Side-chain swaps in a minibinder for a head decoration protein

The target is a head decoration protein from Streptosporangiaceae.

Target sequence: MAGNPSVYGCQIALDYLTGRALDYASARTTYLALLTGNIADDALMSAMPEVTTAGYARQAVTWGAPSNARPSSAANSAVITFGPVTADMPVPVTYAALVTVSTGTAGKIIHKWLLDAPQQPVNGQALQIAIGKLVLTAN

Starting binder sequence: SLELAPYYHNSAEAAEESALAQLRSPGWVITSVTREPDGSLLFGLRNRRTGVPNPIRVDVSELSPERRRELERAAREAERRRRQ

This is the structural model for those sequences.
């Protein structure tokens, strides 16, 4: 369930809390990318082992409001669907990463999650994250 | 950890085509065939190289009788190969 923030993710949270300018804030949209391996806490998007299978694309995440609690959590408020892929995926998906751009590598990685189980779809299959299952927590 | 939800297909025909391809593929191992109360067939499949499961559900009630028979025949053939 809980993932790990990146170094960048930690920094922007502190920038916000201390009143510093946020280099990310103007876009506000975050995207989920699927990865075939782990990444370092300070990984660049250019180095992340992202899925390249036809029919795959990053998906924008719609977030619910943070809970009125400590720890506070926010989760996806809409189903997130990848695919359907149009070719067999040759390597399983094992991680997901929250990123700041919908395409390319000119953004930042905010957070990562290990999947509960690897997924390796074949041609014609999609992968989904149900409402409430992609969770960010602050404590 | 993050739950990535079960696979799905656009139609029963697409699911059936995918199941047939995987049942006949040397790259996938059939691990089970389950007939569910609603009439669906659930094929347990595992990638031979990676070990990753990829179950495929086919709602056979949405298939023509001919397609249903073909799928069931292919499943029996695959199960025989599994036991060898």
């Amino acid at each position: 369930m809980a993932g790990n923030p990146s170094v960048y993710g930690c920094q922007i949270a502190l920038d916000y809390l201390t009143g510093r300018a946020l280099d990310y804030a103007s876009a506000r949209t975050t995207y989920l990318a699927l990865l075939t391996g782990n990444i370092a806490d300070d990984a660049l998007m250019s180095a992340m082992p992202e899925v390249t299978t036809a029919g795959y694309a990053r998906q924008a995440v719609t977030w619910g409001a943070p809970s009125n609690a400590r720890p506070s959590s926010a989760a996806n408020s809409a189903v997130i669907t990848f695919g359907p892929v149009t070719a067999d995926m040759p390597v399983p998906v094992t991680y997901a990463a929250l990123v700041t751009v919908s395409t390319g590598t000119a953004g930042k990685i905010i957070h990562k999650w290990l999947l509960d189980a690897p997924q390796q779809p074949v041609n014609g299959q999609a992968l989904q994250i149900a409402i409430g299952k992609l969770v960010l927590t602050a404590n | 950890s993050l739950e990535l939800a079960p696979y799905y297909h656009n139609s029963a025909e697409a699911a059936e085509e995918s199941a047939l391809a995987q049942l006949r593929s040397p790259g996938w191992v059939i691990t089970s065939v389950t007939r569910e109360p609603d009439g669906s067939l659930l094929f347990g499949l595992r990638n031979r190289r990676t070990g990753v499961p990829n179950p495929i559900r086919v709602d056979v009630s949405e298939l023509s009788p001919e397609r249903r028979r073909e799928l069931e025949r292919a499943a029996r053939e695959a199960e025989r190969r599994r036991r060898q």

Nothing here comes from a binding experiment: every structure and every effect is a computed prediction.

Round 1 applies Q22→R/T50→S to the starting binder and is predicted to be helpful. Binder R22, in the first helix, rests on target V122 as glutamine did. The smaller loop residue S50 keeps threonine's hydrogen bond to target Q120 and its packing on P92 but stops packing on Q120, which binder N47 now touches. These modest shifts do not clearly explain the gain. Both swaps are kept.

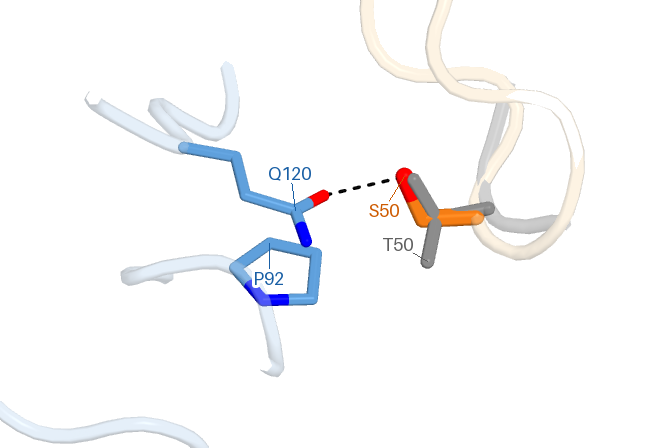
T50→S beside target P92 and Q120, with the old side chain gray, the new one orange and target residues blue. Here and below, any dashes link polar atoms that lie close in one sampled model; some don't hold up in repeat predictions, and the text doesn't count them.

Round 2, L2→T/R22→I, is predicted to be harmful relative to the best design so far. In the binder's N-terminal loop, L2 packs against target W113, L115, I129 and L134. Threonine reaches the same residues but offers less nonpolar surface and loses the backbone hydrogen bond to target L114, a plausible cost. Binder I22 still touches target V122.

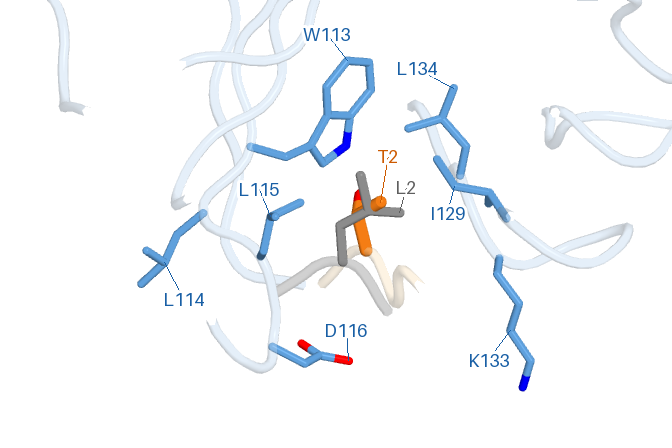
L2→T among target W113, L115, I129 and L134.

In round 3, Y7→Q/Y8→H is predicted to be very helpful. Binder Q7 retains tyrosine's backbone hydrogen bond to target A126 and its packing on A126 and Q128. Its loop neighbor Y8 only grazed target Q125, and H8 has no consistent contact. The ring at position 7 seems dispensable, but these contacts do not account for so large a gain. Both swaps carry forward.

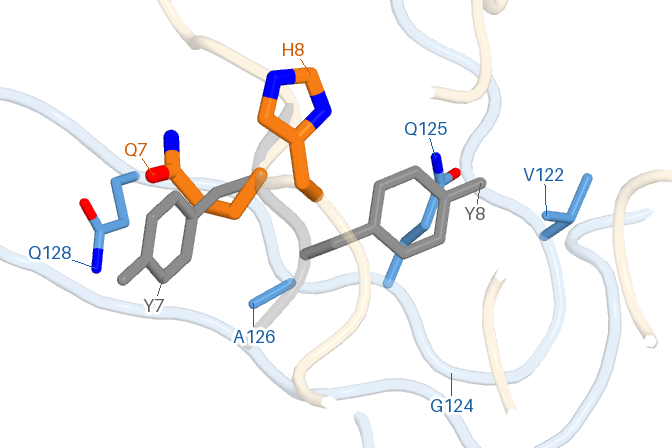
Y7→Q/Y8→H near target Q125, A126 and Q128.

For L2→M/N47→Q in round 4, the prediction is strongly harmful. Binder M2 trades target W113 for A96 and loses the backbone hydrogen bonds to L114 and D116, while Q47, in the binder's second strand, still packs on target Q120. Methionine is hydrophobic too, so leucine's branched shape may matter for seating the backbone.

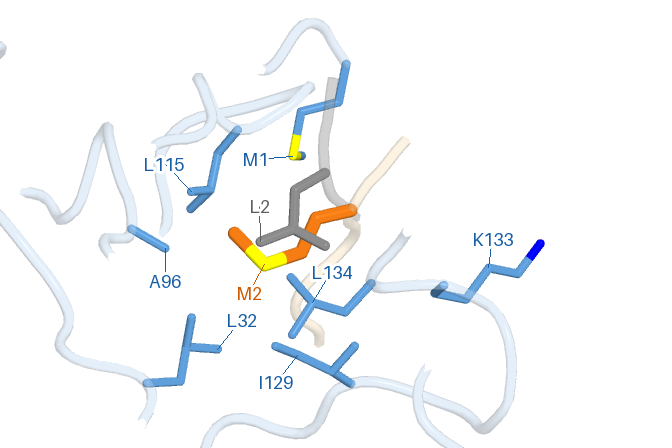
L2→M beside target A96, L115, I129 and L134.

Round 5 tries E3→N/Q7→V, with a harmful predicted effect. Binder N3 removes a negative charge from beside target D116 but makes only glancing contacts, and V7 preserves those of glutamine. Binder L4 gains target F82, while binder P6 leaves target Q119. No clear cause of the decline emerges.

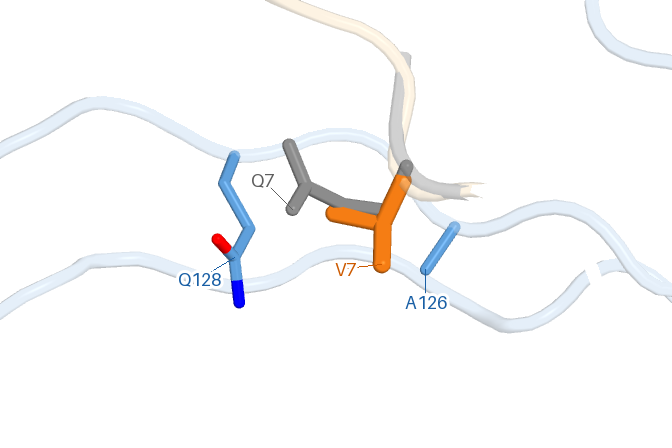
Q7→V next to target A126 and Q128.

Round 6, L4→F/P6→E, is predicted to be very harmful. Binder L4 lies against target L34, L115, Q119, L127, Q128 and I129. Phenylalanine keeps most of this packing but loses Q128 and the backbone hydrogen bond to Q119, and E6 gives up proline's packing on Q119. A bulkier side chain and a more flexible loop may both disturb the fit, despite a new salt bridge from binder E3 to target K133.

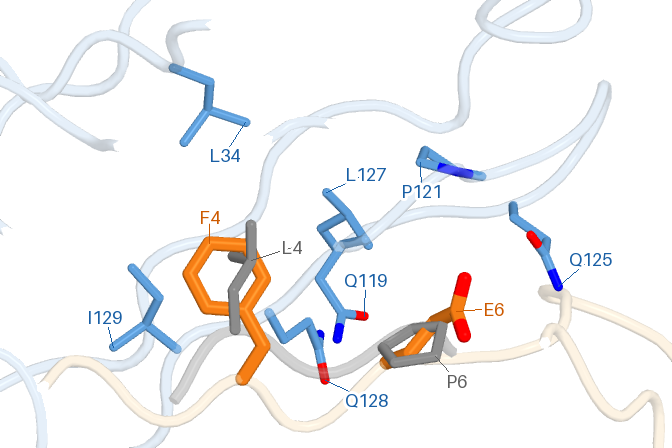
L4→F/P6→E near target L34, Q119, L127 and I129.

S1→N/L2→K, in round 7, is also predicted to be very harmful. The binder cannot be placed reliably, so its new contacts are unknown. Binder S1 had hydrogen-bonded to target D116, and L2 had occupied a nonpolar patch where a charged lysine would probably be costly to bury.

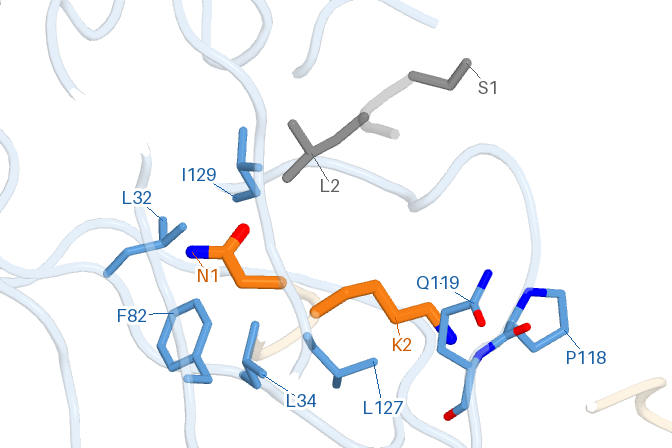
S1→N/L2→K laid onto the earlier pose, with target L34, F82, L127 and I129.

Round 8 combines L2→R/Q7→M/N47→H and comes out as strongly harmful in the prediction. No dependable binding mode is found. Arginine again brings charge to the leucine site, though the swaps at binder Q7 and N47, which touched target A126 and Q120 respectively, may contribute.

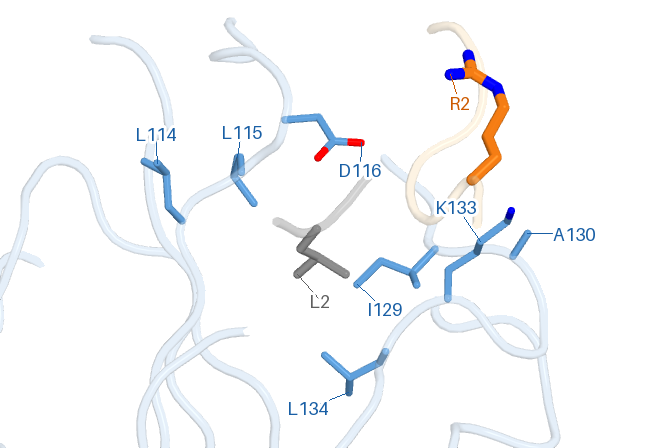
L2→R laid onto the earlier pose, near target L115, I129 and L134.

The predicted effect of L4→E/R22→I in round 9 is very harmful. The binder's position becomes uncertain. Glutamate seems ill suited to the largely hydrophobic surroundings of binder L4, and isoleucine cannot form the salt bridge that binder R22 makes with target D88 in the best design so far.

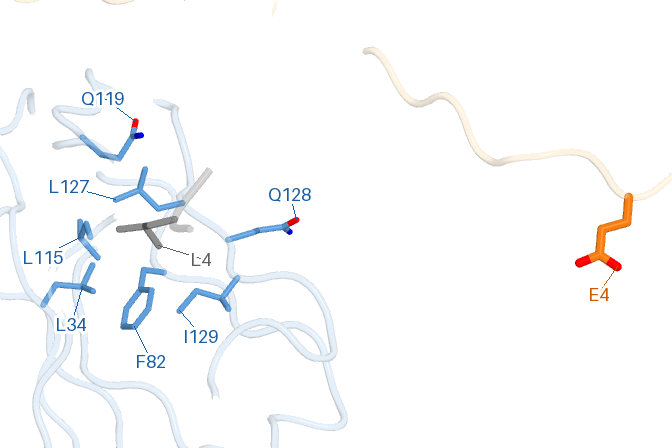
L4→E laid onto the earlier pose, among target L34, F82, L127 and I129.

In round 10, S1→Y/A5→Q is predicted to be harmful. Binder Y1 spreads over target A2, L114, L115 and D116 but lacks serine's hydrogen bond to D116. Binder Q5 keeps the backbone bond to target Q128. The added packing may not repay the lost polar contact.

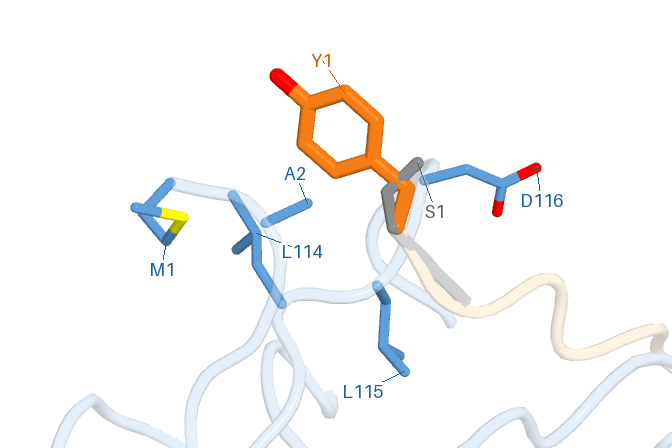
S1→Y beside target A2, L114, L115 and D116.

Round 11, S1→H/N47→W/S50→N, is predicted to do severe harm. The complex has no trustworthy arrangement. Larger side chains replace binder S1, at target D116, and binder N47 and S50, both at target Q120, so either site could be responsible.

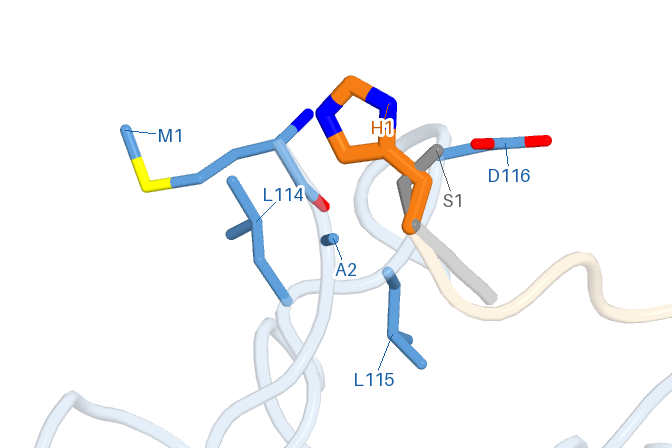
S1→H near target L114, L115 and D116.

Round 12 introduces E3→P/A5→L/W28→N, which is predicted to be helpful. Binder P3 packs on target D116 and K133, where glutamate had sat near a like charge. Removing that charge did not suffice in round 5, so proline's packing or rigidity may matter. Binder L5 keeps the backbone bond to target Q128, while N28, in the first strand, nearly loses tryptophan's contact with target V122. Binder L4 also gains target F82, and binder S25 hydrogen-bonds to target D88. The three swaps are kept together, with their separate contributions unknown.

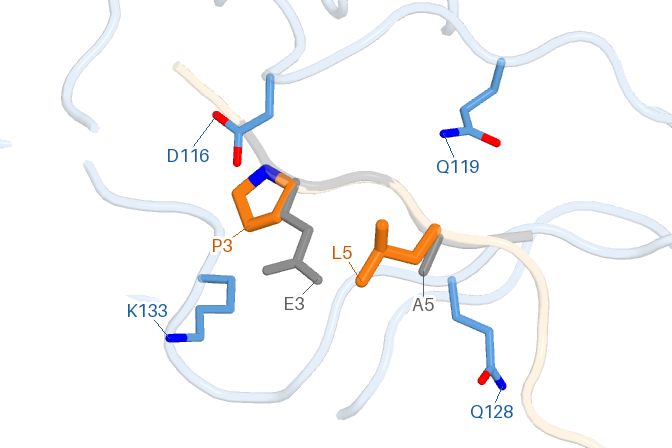
E3→P/A5→L beside target D116, Q128 and K133.

With L2→Y/L4→K/Q7→H, round 13 is predicted to be very harmful. The binder no longer docks convincingly. Both deeply packed binder leucines change at once, one to a bulky polar ring and one to a charged chain, which probably matters more than the histidine at position 7.

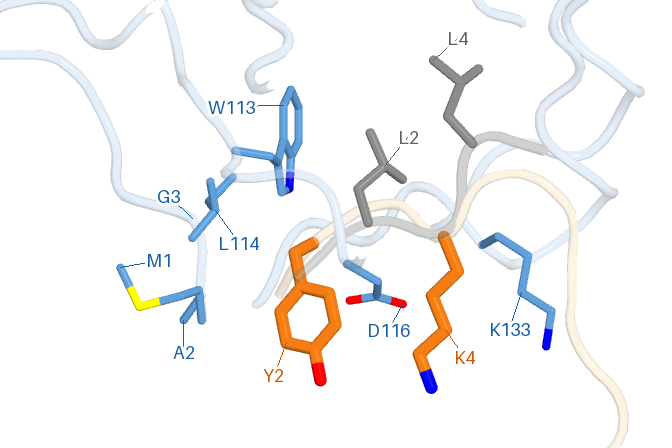
L2→Y/L4→K with target W113, L114, D116 and K133.

Round 14, L4→E/R49→V, gives a strongly harmful prediction. The placement is again unreliable. Binder R49, in a loop, had no lasting target contact, so the likelier cause is a glutamate facing target L34, F82, L127 and I129, consistent with round 9.

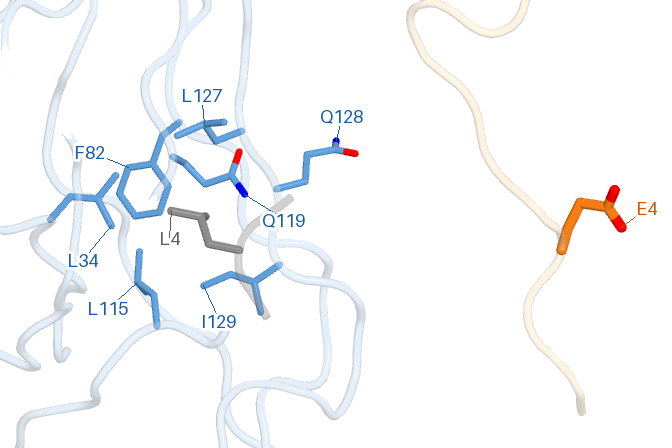
L4→E laid onto the earlier pose, near target L34, F82, L115 and I129.

In round 15, S1→H/R22→W is predicted to be very harmful. Binder W22 packs on target V122 and Q125, which arginine now only brushes, and hydrogen-bonds to Q125. However, binder H1 packs on target L114 and D116 without serine's hydrogen bond, and binder L2 loses a backbone bond to D116. As in round 10, a ring at position 1 may unsettle the terminus.

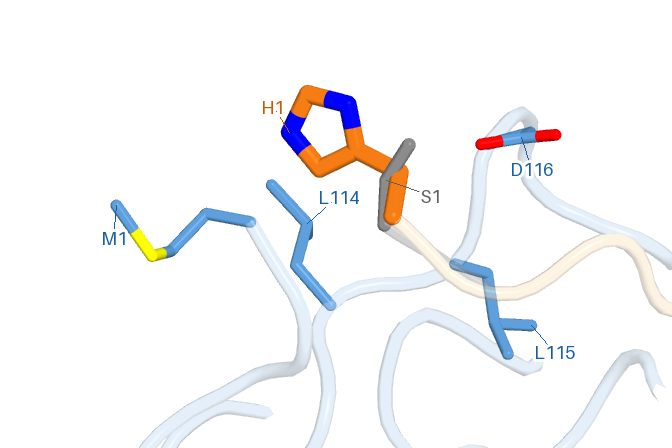
S1→H beside target L114, L115 and D116.

Severe harm is predicted for L2→F/R49→Y in round 16. Binder F2 keeps leucine's packing partners and adds target A96, but loses the backbone bond to L114, and binder L4 slips off target F82. Neither residue at binder position 49 engages the target steadily. The ring may be too large to let the neighboring backbone settle.

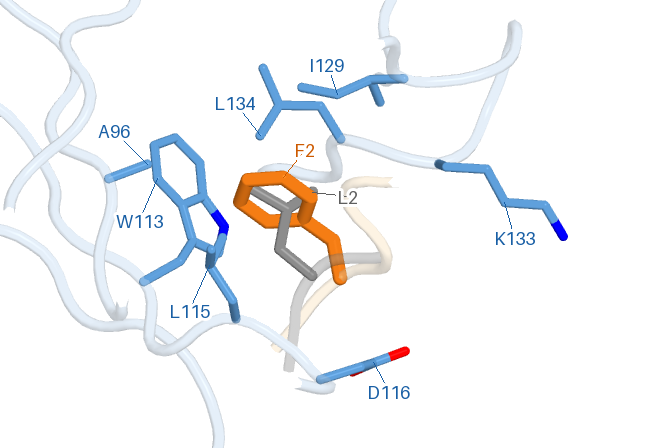
L2→F among target A96, W113, L115, I129 and L134.

Round 17, L5→N/N54→L, is predicted to be strongly harmful. Binder N5 preserves the backbone bond to target Q128, but loop residue L54 exchanges asparagine's hydrogen bond to target Q125 for packing on P92, P118 and Q120. Binder S18, A21 and N28 gain contacts, while binder L4, S25 and N47 lose target F82, D88 and Q120, respectively. This suggests that the binder shifts into a less favorable position.

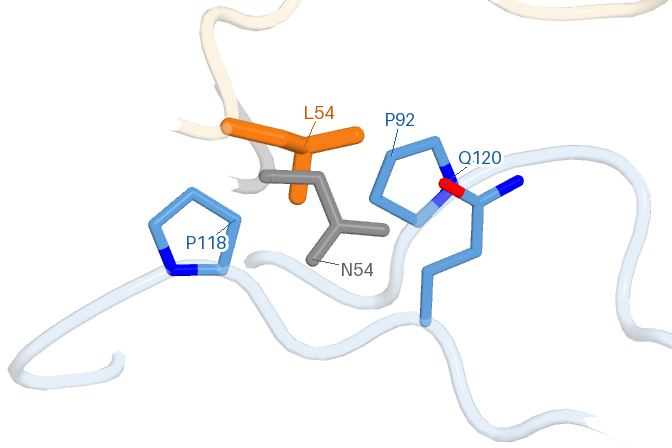
N54→L near target P92, P118 and Q120, with the old binder laid onto the new pose.

The best design overall comes from round 12 and carries E3→P/A5→L/Y7→Q/Y8→H/Q22→R/W28→N/T50→S. It is predicted to be a large improvement on the start, and its interface is modelled with confidence.

Final binder sequence: SLPLLPQHHNSAEAAEESALARLRSPGNVITSVTREPDGSLLFGLRNRRSGVPNPIRVDVSELSPERRRELERAAREAERRRRQ

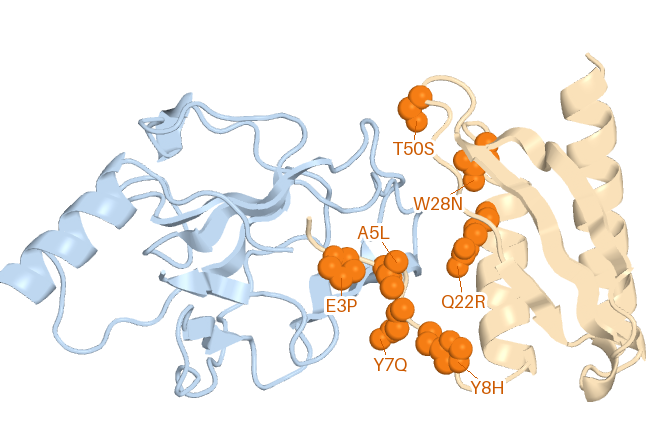
The whole final complex, with the target pale blue, the binder pale orange and side chains that differ from the start as orange spheres.

Because every round changes several residues, preferences at single positions are inferences. The predictions favor an extended binder N-terminus whose backbone hydrogen-bonds to target L114, D116, Q119, A126 and Q128. Two binder leucines anchor it: L2 against target W113, L115, I129 and L134, and L4 against target L34, F82, L115, L127 and I129. Around them, the favored binder has a small hydrogen-bonding serine at position 1, proline at 3 beside target D116, leucine at 5 and glutamine at 7.

At a second patch, the predictions favor compact binder residues: N47 and S50 at target Q120, V52 across target P92 and P118 to Q120, and a polar N54 bonded to target Q125. They disfavor charged, polar or aromatic replacements for either anchoring leucine, methionine at position 2, rings at position 1, and extra packing that comes at the expense of existing hydrogen bonds.